An antibody Fv against a glutathione S-transferase N-terminal domain

Let us begin with an aspartate, the middle one of three in a row, where a loop runs into a strand. It belongs to our target, a glutathione S-transferase N-terminal domain-containing protein from Actinomycetota. All the structures and binding outcomes here are computed, not measured.

Here is the target: MLTLYQAEWCPDSHRVRQRLTELGVPFVAMQVEPRPEDREELREASGDDAIPVLLTEDDDAIGGADAIIAWLDEHYAEPDTARGHRAQARAHRF

And here is the starting Fv: VH: EVKLQQSGAELVKPGASVKLSCTASGFTFFLLFIHWVKQRPGQGLEWIGRILTHLLSTKYDPKFQGKATITVDMYSNIAYLRLTSLTSEDTAVYYCGRSGFNGRLSLWGAGTTVTVSS VL: DIELTQSPSSVPVTLGESVSISCRSSTSLLSSAGNTALYWFLQRPGQSPQLLIYYASNRASGVSDRFSGSGSGTDFTLRISRVEAGDFGVYYCLQLLKGLGTFGSGTKLEIK

Structure prediction before any mutation:
């Protein structure tokens, strides 16, 4: 099971969650403290307090939306329904 | 102060089981790894396994599957190592260590000595 | 089934000298996330291990810049500049690729 440190209000976290939805990949969403300085456990885990961070089943931490999405694209085939999810995202803009 | 406190020395008989503890002070278990490491007298370090706290996911070196079991109590912030069917080969110091996902094992307990003797 | 080979098994060193310690892996330690899962530790007599280097080349917090790690793939080196009395002990490399760990056999740094 993949784990994602993220917040609802974080635009970069949204980009990653959108891609996970398109790929049909289940994940555990981990919340962070609102202020970066209060994220001691995330800093210990990943070496930084920035979100998003993806935690893989191989005990890897991948930081930053672009790197996470690139990793997801390498490890998951895009399903037929991905296009529909992209269309829904455009229709419902947040 | 952030530390890992390990339980005291154990003197046990062959064939018995023992359960060692590793208690977090100054932090709580929250998506961190607790590793267990064995060191026989005068020998090097051997990695036993690790548990991802909160998700309770374990991985073991194949040599220790069936010998060692790693668990945690999330409410008390204690990690455990259970060793079964003890033999003289299990006489060692057992360390616990904490890491994040970048594998930085920077926090270590002082070790627990297990002596298996008849 | 990853094996780590450390060399030499021991090295006598005079205070103030520089020394290099080798760790060779049976397979590449580059993870799918692009990190090299290789770590260096010092264990002083009677003490718990101390992390020196993570991800092959990054110094852990509070570790002197006299320690540096290098290498990639399968061949790794720990360099210790201007050896001090506190540097004597046994050095171990550790790999953690795919969350499974293996320690090297250790290199003992001794007073010459």
């Amino acid at each position: 099971m993949l784990t994602l440190y993220q917040a609802e209000w974080c635009p970069d976290s949204h980009r990653v969650r959108q891609r996970l939805t398109e790929l049909g990949v289940p994940f555990v969403a981990m919340q962070v403290e609102p202020r970066p300085e209060d994220r001691e456990e995330l800093r210990e885990a990943s070496g930084d307090d920035a979100i998003p961070v993806l935690l893989t089943e191989d005990d890897d931490a991948i930081g930053g939306a672009d790197a996470i999405i690139a990793w997801l694209d390498e490890h998951y085939a895009e399903p037929d329904t991905a296009r529909g999810h992209r269309a829904q995202a455009r229709a419902h803009r947040f | 102060e952030v530390k890992l406190q390990q339980s005291g020395a154990e003197l046990v008989k062959p064939g018995a089981s023992v359960k060692l503890s590793c208690t977090a002070s100054g932090f709580t278990f929250f998506l961190l790894f607790i590793h267990w490491v064995k060191q026989r007298p005068g020998q090097g370090l051997e990695w036993i396994g690790r548990i991802l706290t909160h998700l309770l996911s374990t991985k073991y070196d194949p040599k220790f599957q069936g010998k060692a079991t790693i668990t945690v109590d999330m409410y008390s912030n204690i990690a455990y190592l259970r060793l079964t069917s003890l033999t003289s080969e299990d006489t060692a110091v057992y360390y616990c260590g904490r890491s994040g996902f970048n594998g930085r094992l920077s926090l270590w307990g002082a070790g627990t000595t297990v002596t298996v003797s008849s | 089934d990853i094996e780590l080979t450390q060399s030499p098994s021991s090295v006598p060193v005079t205070l103030g000298e520089s020394v290099s310690i080798s760790c060779r892996s049976s397979t590449s330690l580059l993870s799918s996330a692009g990190n090299t899962a290789l770590y260096w530790f010092l264990q002083r007599p009677g003490q718990s291990p101390q992390l020196l280097i993570y991800y092959a080349s990054n110094r852990a917090s509070g570790v002197s810049d006299r320690f540096s790690g290098s290498g990639s793939g399968t061949d790794f080196t720990l360099r210790i500049s201007r050896v001090e009395a506190g540097d004597f002990g046994v050095y171990y490399c550790l790999q953690l690729l795919k969350g499974l760990g293996t320690f090297g056999s250790g290199t003992k740094l001794e007073i010459k």

Numbering runs sequentially along each chain, without an antibody scheme. Binder residues are called heavy or light; all others are the target's. Our aspartate is Asp59, in the acidic stretch from Glu57 to Asp60. The site also includes strand residues Tyr5, Met30 and Leu55, and helices carrying Glu41 to Ser46 and Trp71. Each trial is compared with the parent, the best design so far.

The first trial pairs heavy F101Y with light K98Y, and predicted binding goes down. Heavy Phe101, in CDR-H3, lies against Leu55 and Asp59 through Ala61, with a backbone hydrogen bond to Ala45. The pose shifts, leaving the tyrosine beside Tyr5 and Met30, while light Tyr98 keeps only a trace of the lysine's contact with Asp58. Either substitution could be responsible.

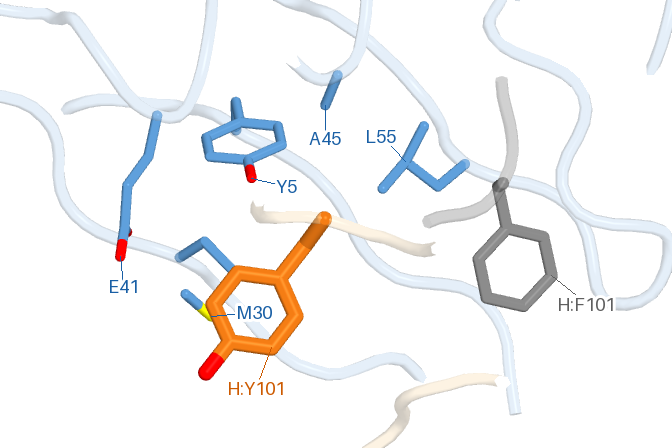
Heavy F101Y near Tyr5, Met30 and Leu55, with the old binder laid onto the new pose, the old side chain gray, the new orange and target residues blue. These views use one predicted model apiece and draw its polar contacts as dashes; the discussion ignores those that don't recur across predictions.

Next come light S31K and light N35M, predicted to make the binder stick far less tightly. The original CDR-L1 residues only graze Asp60 and Ala61. The variant cannot be placed reliably, so contacts offer no explanation.

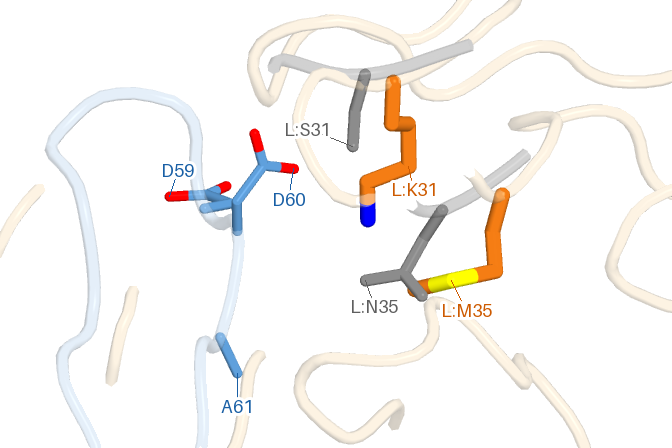
Light S31K and N35M with Asp59, Asp60 and Ala61.

With heavy G103K, the predicted hold is about unchanged. The glycine has no steady contact, whereas lysine forms a salt bridge with Asp60, touches Asp59 and hydrogen-bonds to the Asp58 backbone. But heavy Phe101 loses Asp59 and Asp60, so gains and losses may cancel.

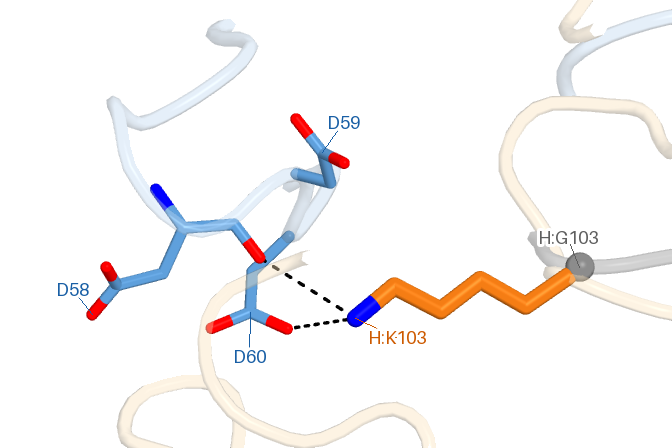
Heavy G103K beside Asp58, Asp59 and Asp60.

If the binder acquires heavy F33H, we expect a much less stable complex. This CDR-H1 phenylalanine rests against Asp59. Histidine keeps that contact and adds a hydrogen bond, so the contacts do not explain the drop. Perhaps the larger, nonpolar ring supports the neighboring loops better.

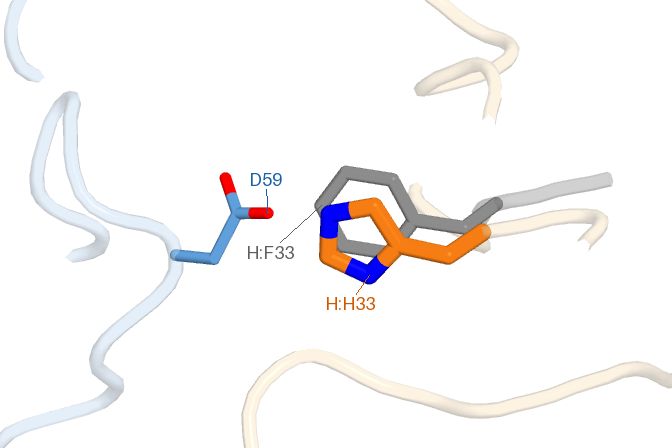
Heavy F33H beside Asp59.

Now consider heavy R50Y: predicted binding falls sharply. The CDR-H2 arginine forms a salt bridge with Asp59, and with tyrosine no dependable pose emerges. A neutral ring probably cannot replace that charge pairing.

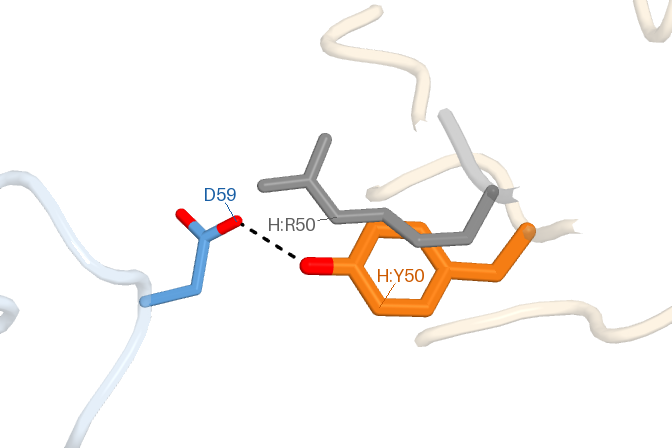
Heavy R50Y with Asp59.

Together, heavy R98H and light S32F are predicted to make the binder stick much less tightly. Heavy position 98 only brushes Glu44 either way. Light Ser32 hydrogen-bonds to Trp71; phenylalanine instead spreads across Ile62, Trp71, Glu74 and His75, while heavy Phe101 loses Asp59 and Asp60. We cannot divide the cost between the substitutions.

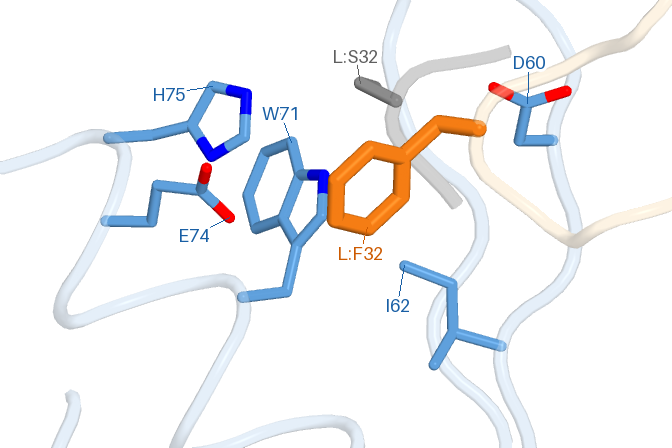
Light S32F among Ile62, Trp71, Glu74 and His75.

With heavy F29I and heavy G100N, the modelled hold tightens. Heavy position 29 has no steady contact before or after. At heavy position 100, a glycine that skims Glu44 and Ala45 becomes an asparagine that meets Ala45 and hydrogen-bonds to the Glu44 backbone. CDR-H1 also gains contacts with that helix while giving up Met30. Better engagement of the helix is a plausible reason, though neither substitution is tested alone. This pair becomes the parent.

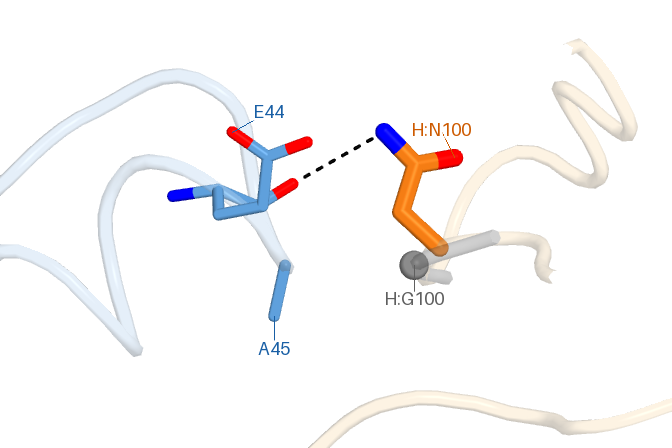
Heavy G100N beside Glu44 and Ala45.

Suppose this parent acquires heavy G103K: the complex is predicted to be about as stable as before. Lysine again reaches Asp58 through Asp60 where glycine did not, but light Ser31 loses Asp58 and Asp60. The lysine may be competing for partners already in use.

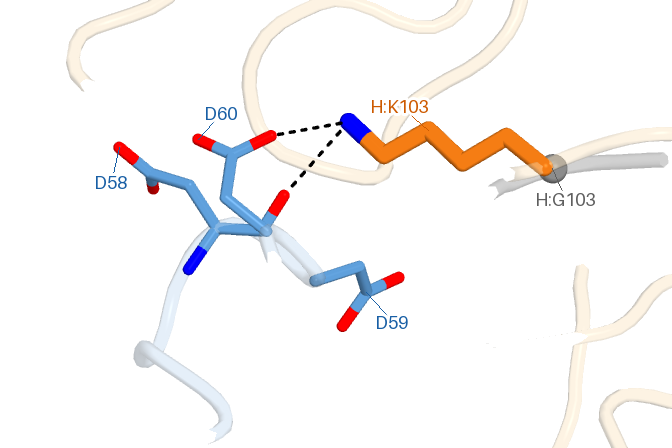
Heavy G103K with Asp58, Asp59 and Asp60.

As for heavy H54D, predicted binding goes down. The CDR-H2 histidine hydrogen-bonds to Tyr5 and lies against Tyr5 and Met30. Aspartate retains these contacts, but CDR-H1 loses some with Glu41 and Glu44. A negative charge may be poorly suited to this largely nonpolar patch.

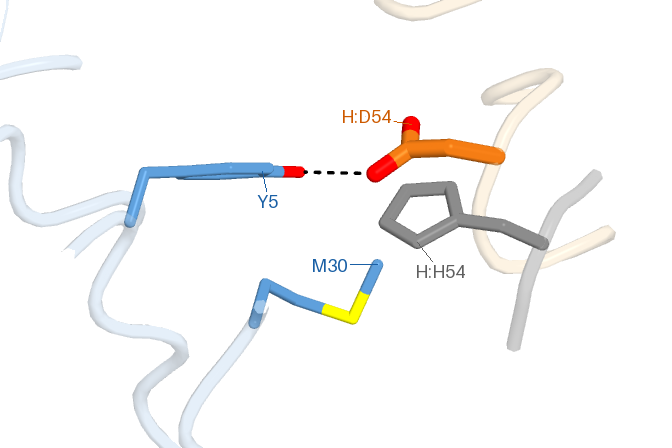
Heavy H54D beside Tyr5 and Met30.

Light S31T with light G99P makes the binder stick far less tightly, by prediction. Threonine keeps the serine's hydrogen bond to Asp60 but not its contact with Asp58. Proline loses the glycine's faint contact with Glu57 through Asp59, the pose shifts, and light Lys98 loses its backbone hydrogen bond to Asp58. Proline may distort CDR-L3, although threonine could contribute.

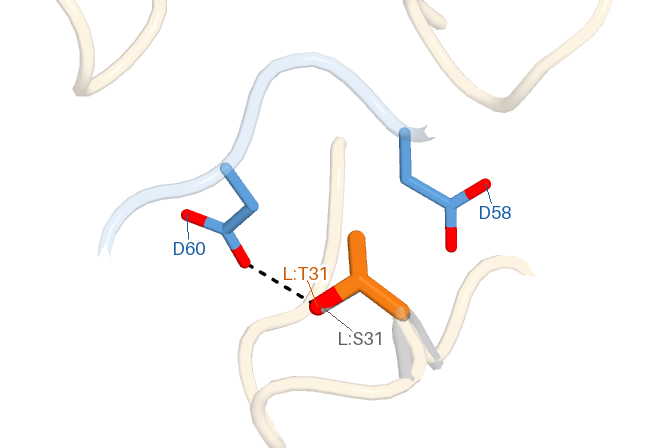
Light S31T near Asp58 and Asp60.

With light G99I alone, the predicted hold loosens greatly. Where glycine sits lightly against the acidic stretch, isoleucine yields no trustworthy pose. Together with the proline trial, this suggests a need for glycine's small size or backbone freedom.

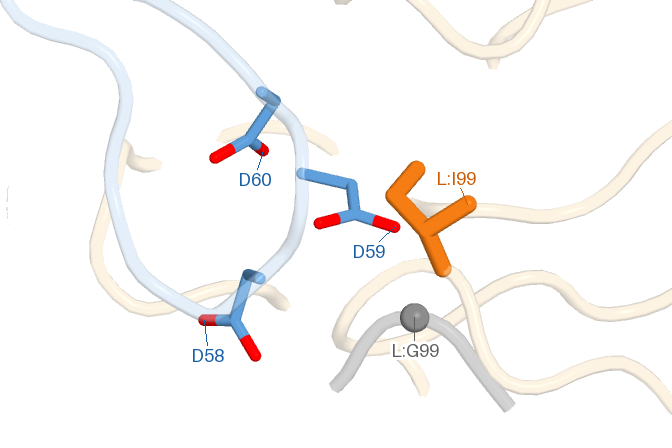
Light G99I laid onto the earlier design's pose, with Asp58, Asp59 and Asp60.

Assuming heavy H54Y, we expect a less stable complex. Tyrosine leaves the histidine's partners, Tyr5 and Met30, to touch and hydrogen-bond to Thr3. As with aspartate, CDR-H1 loses helix contacts. Histidine seems to offer the size and polarity that let both loops settle.

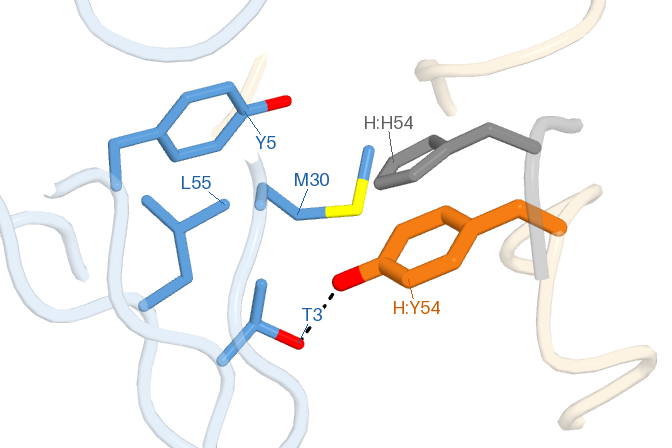
Heavy H54Y with Thr3, Tyr5, Met30 and Leu55.

Turning to heavy F30Y, predicted binding goes up. Both rings rest against Glu41, and no new hydrogen bond appears, so contacts leave the gain unexplained. A hydroxyl may simply suit these polar surroundings. The substitution joins the parent.

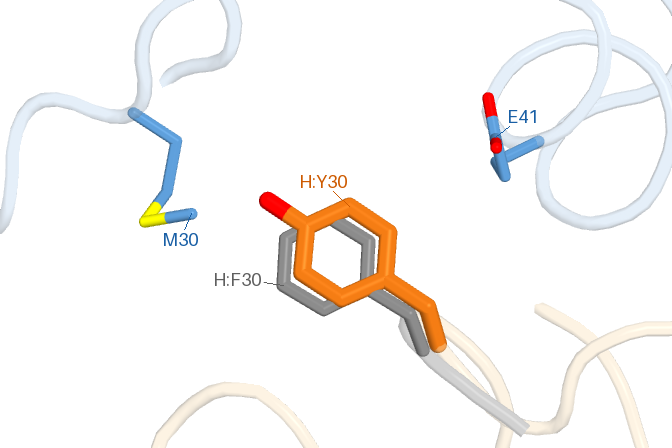
Heavy F30Y near Met30 and Glu41.

Put simply, heavy L52R is predicted to make the binder stick much less tightly. The CDR-H2 leucine touches the target's Leu55. Arginine keeps that contact and hydrogen-bonds to the Thr56 backbone, but CDR-H1 loses contacts with Glu41, Leu42 and Ala45. A long, charged side chain probably fits this nonpolar spot badly.

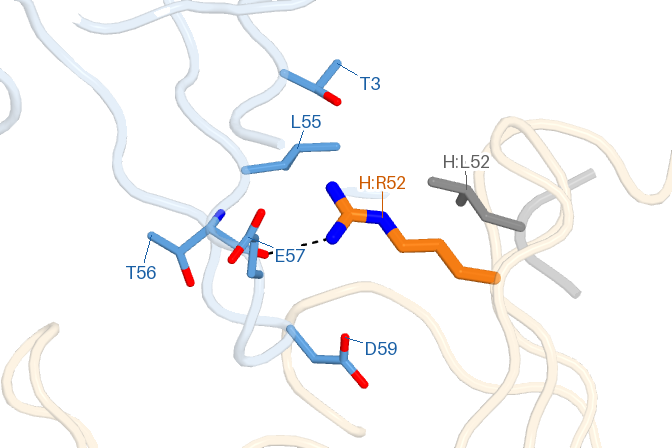
Heavy L52R with Thr3, Leu55, Thr56, Glu57 and Asp59.

With heavy L32F, the computed hold loosens. Leucine covers Glu44 and Ala45, phenylalanine only Glu44. The parent's salt bridge from heavy Arg98 to Glu44 also disappears, as does the backbone bond from heavy Phe101 to Ala61. The ring may be too bulky against the helix.

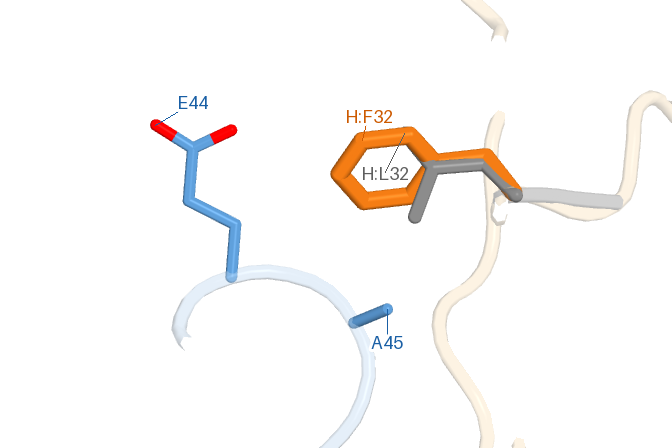
Heavy L32F beside Glu44 and Ala45.

Given heavy L55E and heavy N100F, the complex is expected to be far less stable. Heavy Leu55 touches Thr3, whereas glutamate moves to Met1 and hydrogen-bonds to its backbone. Phenylalanine adds Glu44 to the asparagine's contact with Ala45, yet CDR-H1 loses contacts with Glu41 and Leu42. Charge, bulk or both could be the cause.

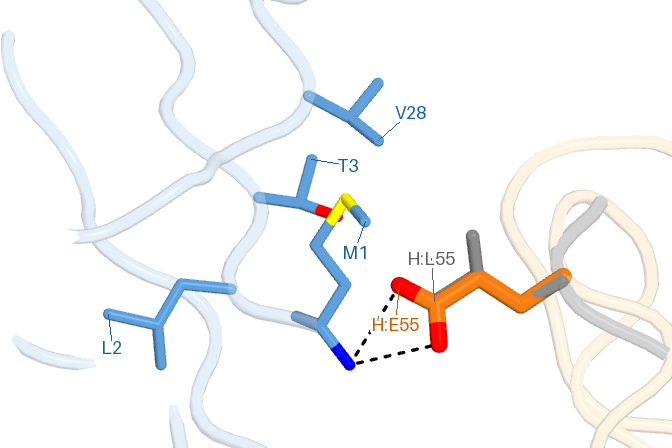
Heavy L55E near Met1, Leu2, Thr3 and Val28, with the old binder laid onto the new pose.

Back to heavy G103K, on the current parent: predicted binding stays about level. Lysine makes the same new contacts with Asp58 through Asp60, while light Ser31 loses two of those partners and heavy Phe101 its backbone bond to Ala61. Again, it looks like an exchange.

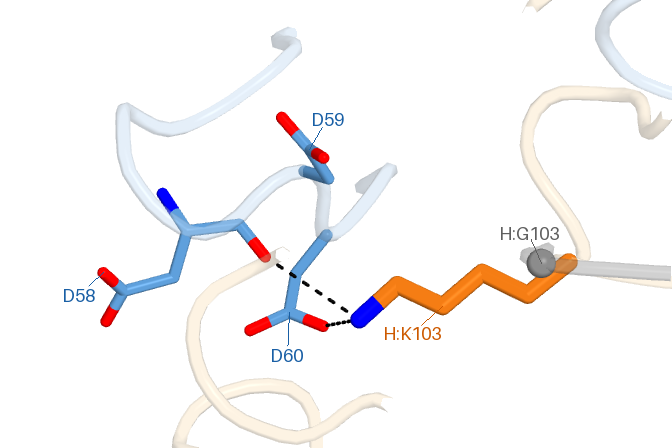
Heavy G103K near Asp58, Asp59 and Asp60.

Heavy N102D is predicted to leave the binder sticking about as before. Asparagine only grazes Ala45, and aspartate has no steady partner. Although contacts shift elsewhere, this CDR-H3 side chain appears to contribute little.

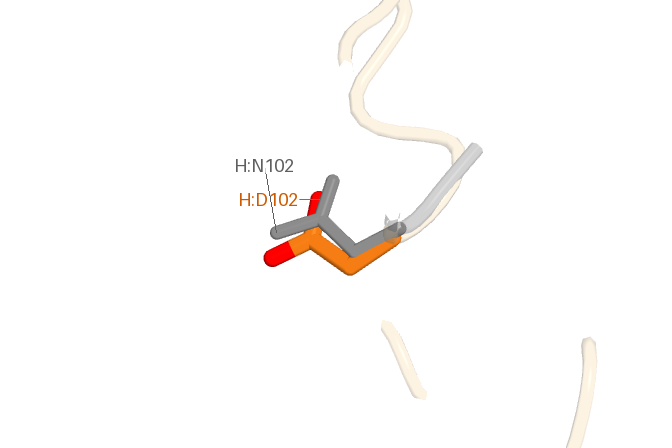
Heavy N102D, with no target residue close enough to be drawn.

The best design, then, carries heavy F29I, F30Y and G100N. It is predicted to bind far better than the start, with a confidently modelled interface.

Here is its sequence: VH: EVKLQQSGAELVKPGASVKLSCTASGFTIYLLFIHWVKQRPGQGLEWIGRILTHLLSTKYDPKFQGKATITVDMYSNIAYLRLTSLTSEDTAVYYCGRSNFNGRLSLWGAGTTVTVSS VL: DIELTQSPSSVPVTLGESVSISCRSSTSLLSSAGNTALYWFLQRPGQSPQLLIYYASNRASGVSDRFSGSGSGTDFTLRISRVEAGDFGVYYCLQLLKGLGTFGSGTKLEIK

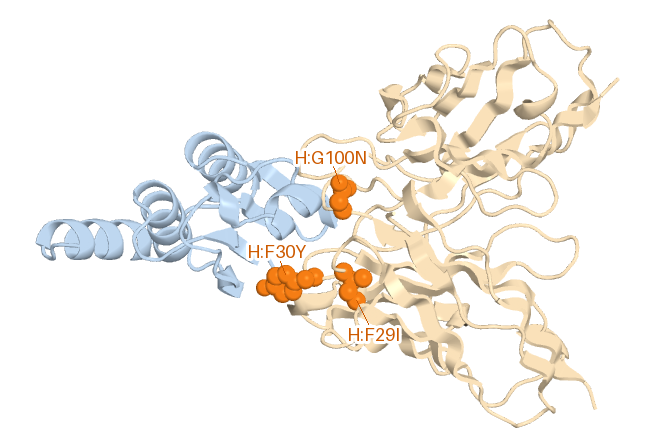
The final complex, target pale blue and binder pale orange, with side chains that differ from the start as orange spheres.

So what does this target want? At Asp59, the predictions favor a positive charge from heavy Arg50 and a nonpolar ring from heavy Phe33. Across the strands, they favor leucine at heavy 52 against the target's Leu55, and histidine at heavy 54 against Tyr5 and Met30. Along the helix, they favor heavy Tyr30 at Glu41 and heavy Leu32 at Glu44 and Ala45, with heavy Asn100 supported only as a pair with heavy Ile29.

The favored model also keeps heavy Phe101 bridging helix and strands, heavy Arg98 paired with Glu44, and small polar light residues at 31, 32 and 35 hydrogen-bonding around Asp58, Asp60 and Trp71, though none of these is tested singly. Light position 99 is best left as glycine.

The predictions argue against bulk at heavy 32 or light 99, and against arginine at heavy 52 or aspartate at heavy 54. Even on so acidic a surface, an extra salt bridge or hydrogen bond brings no predicted gain when it seems to displace contacts already there.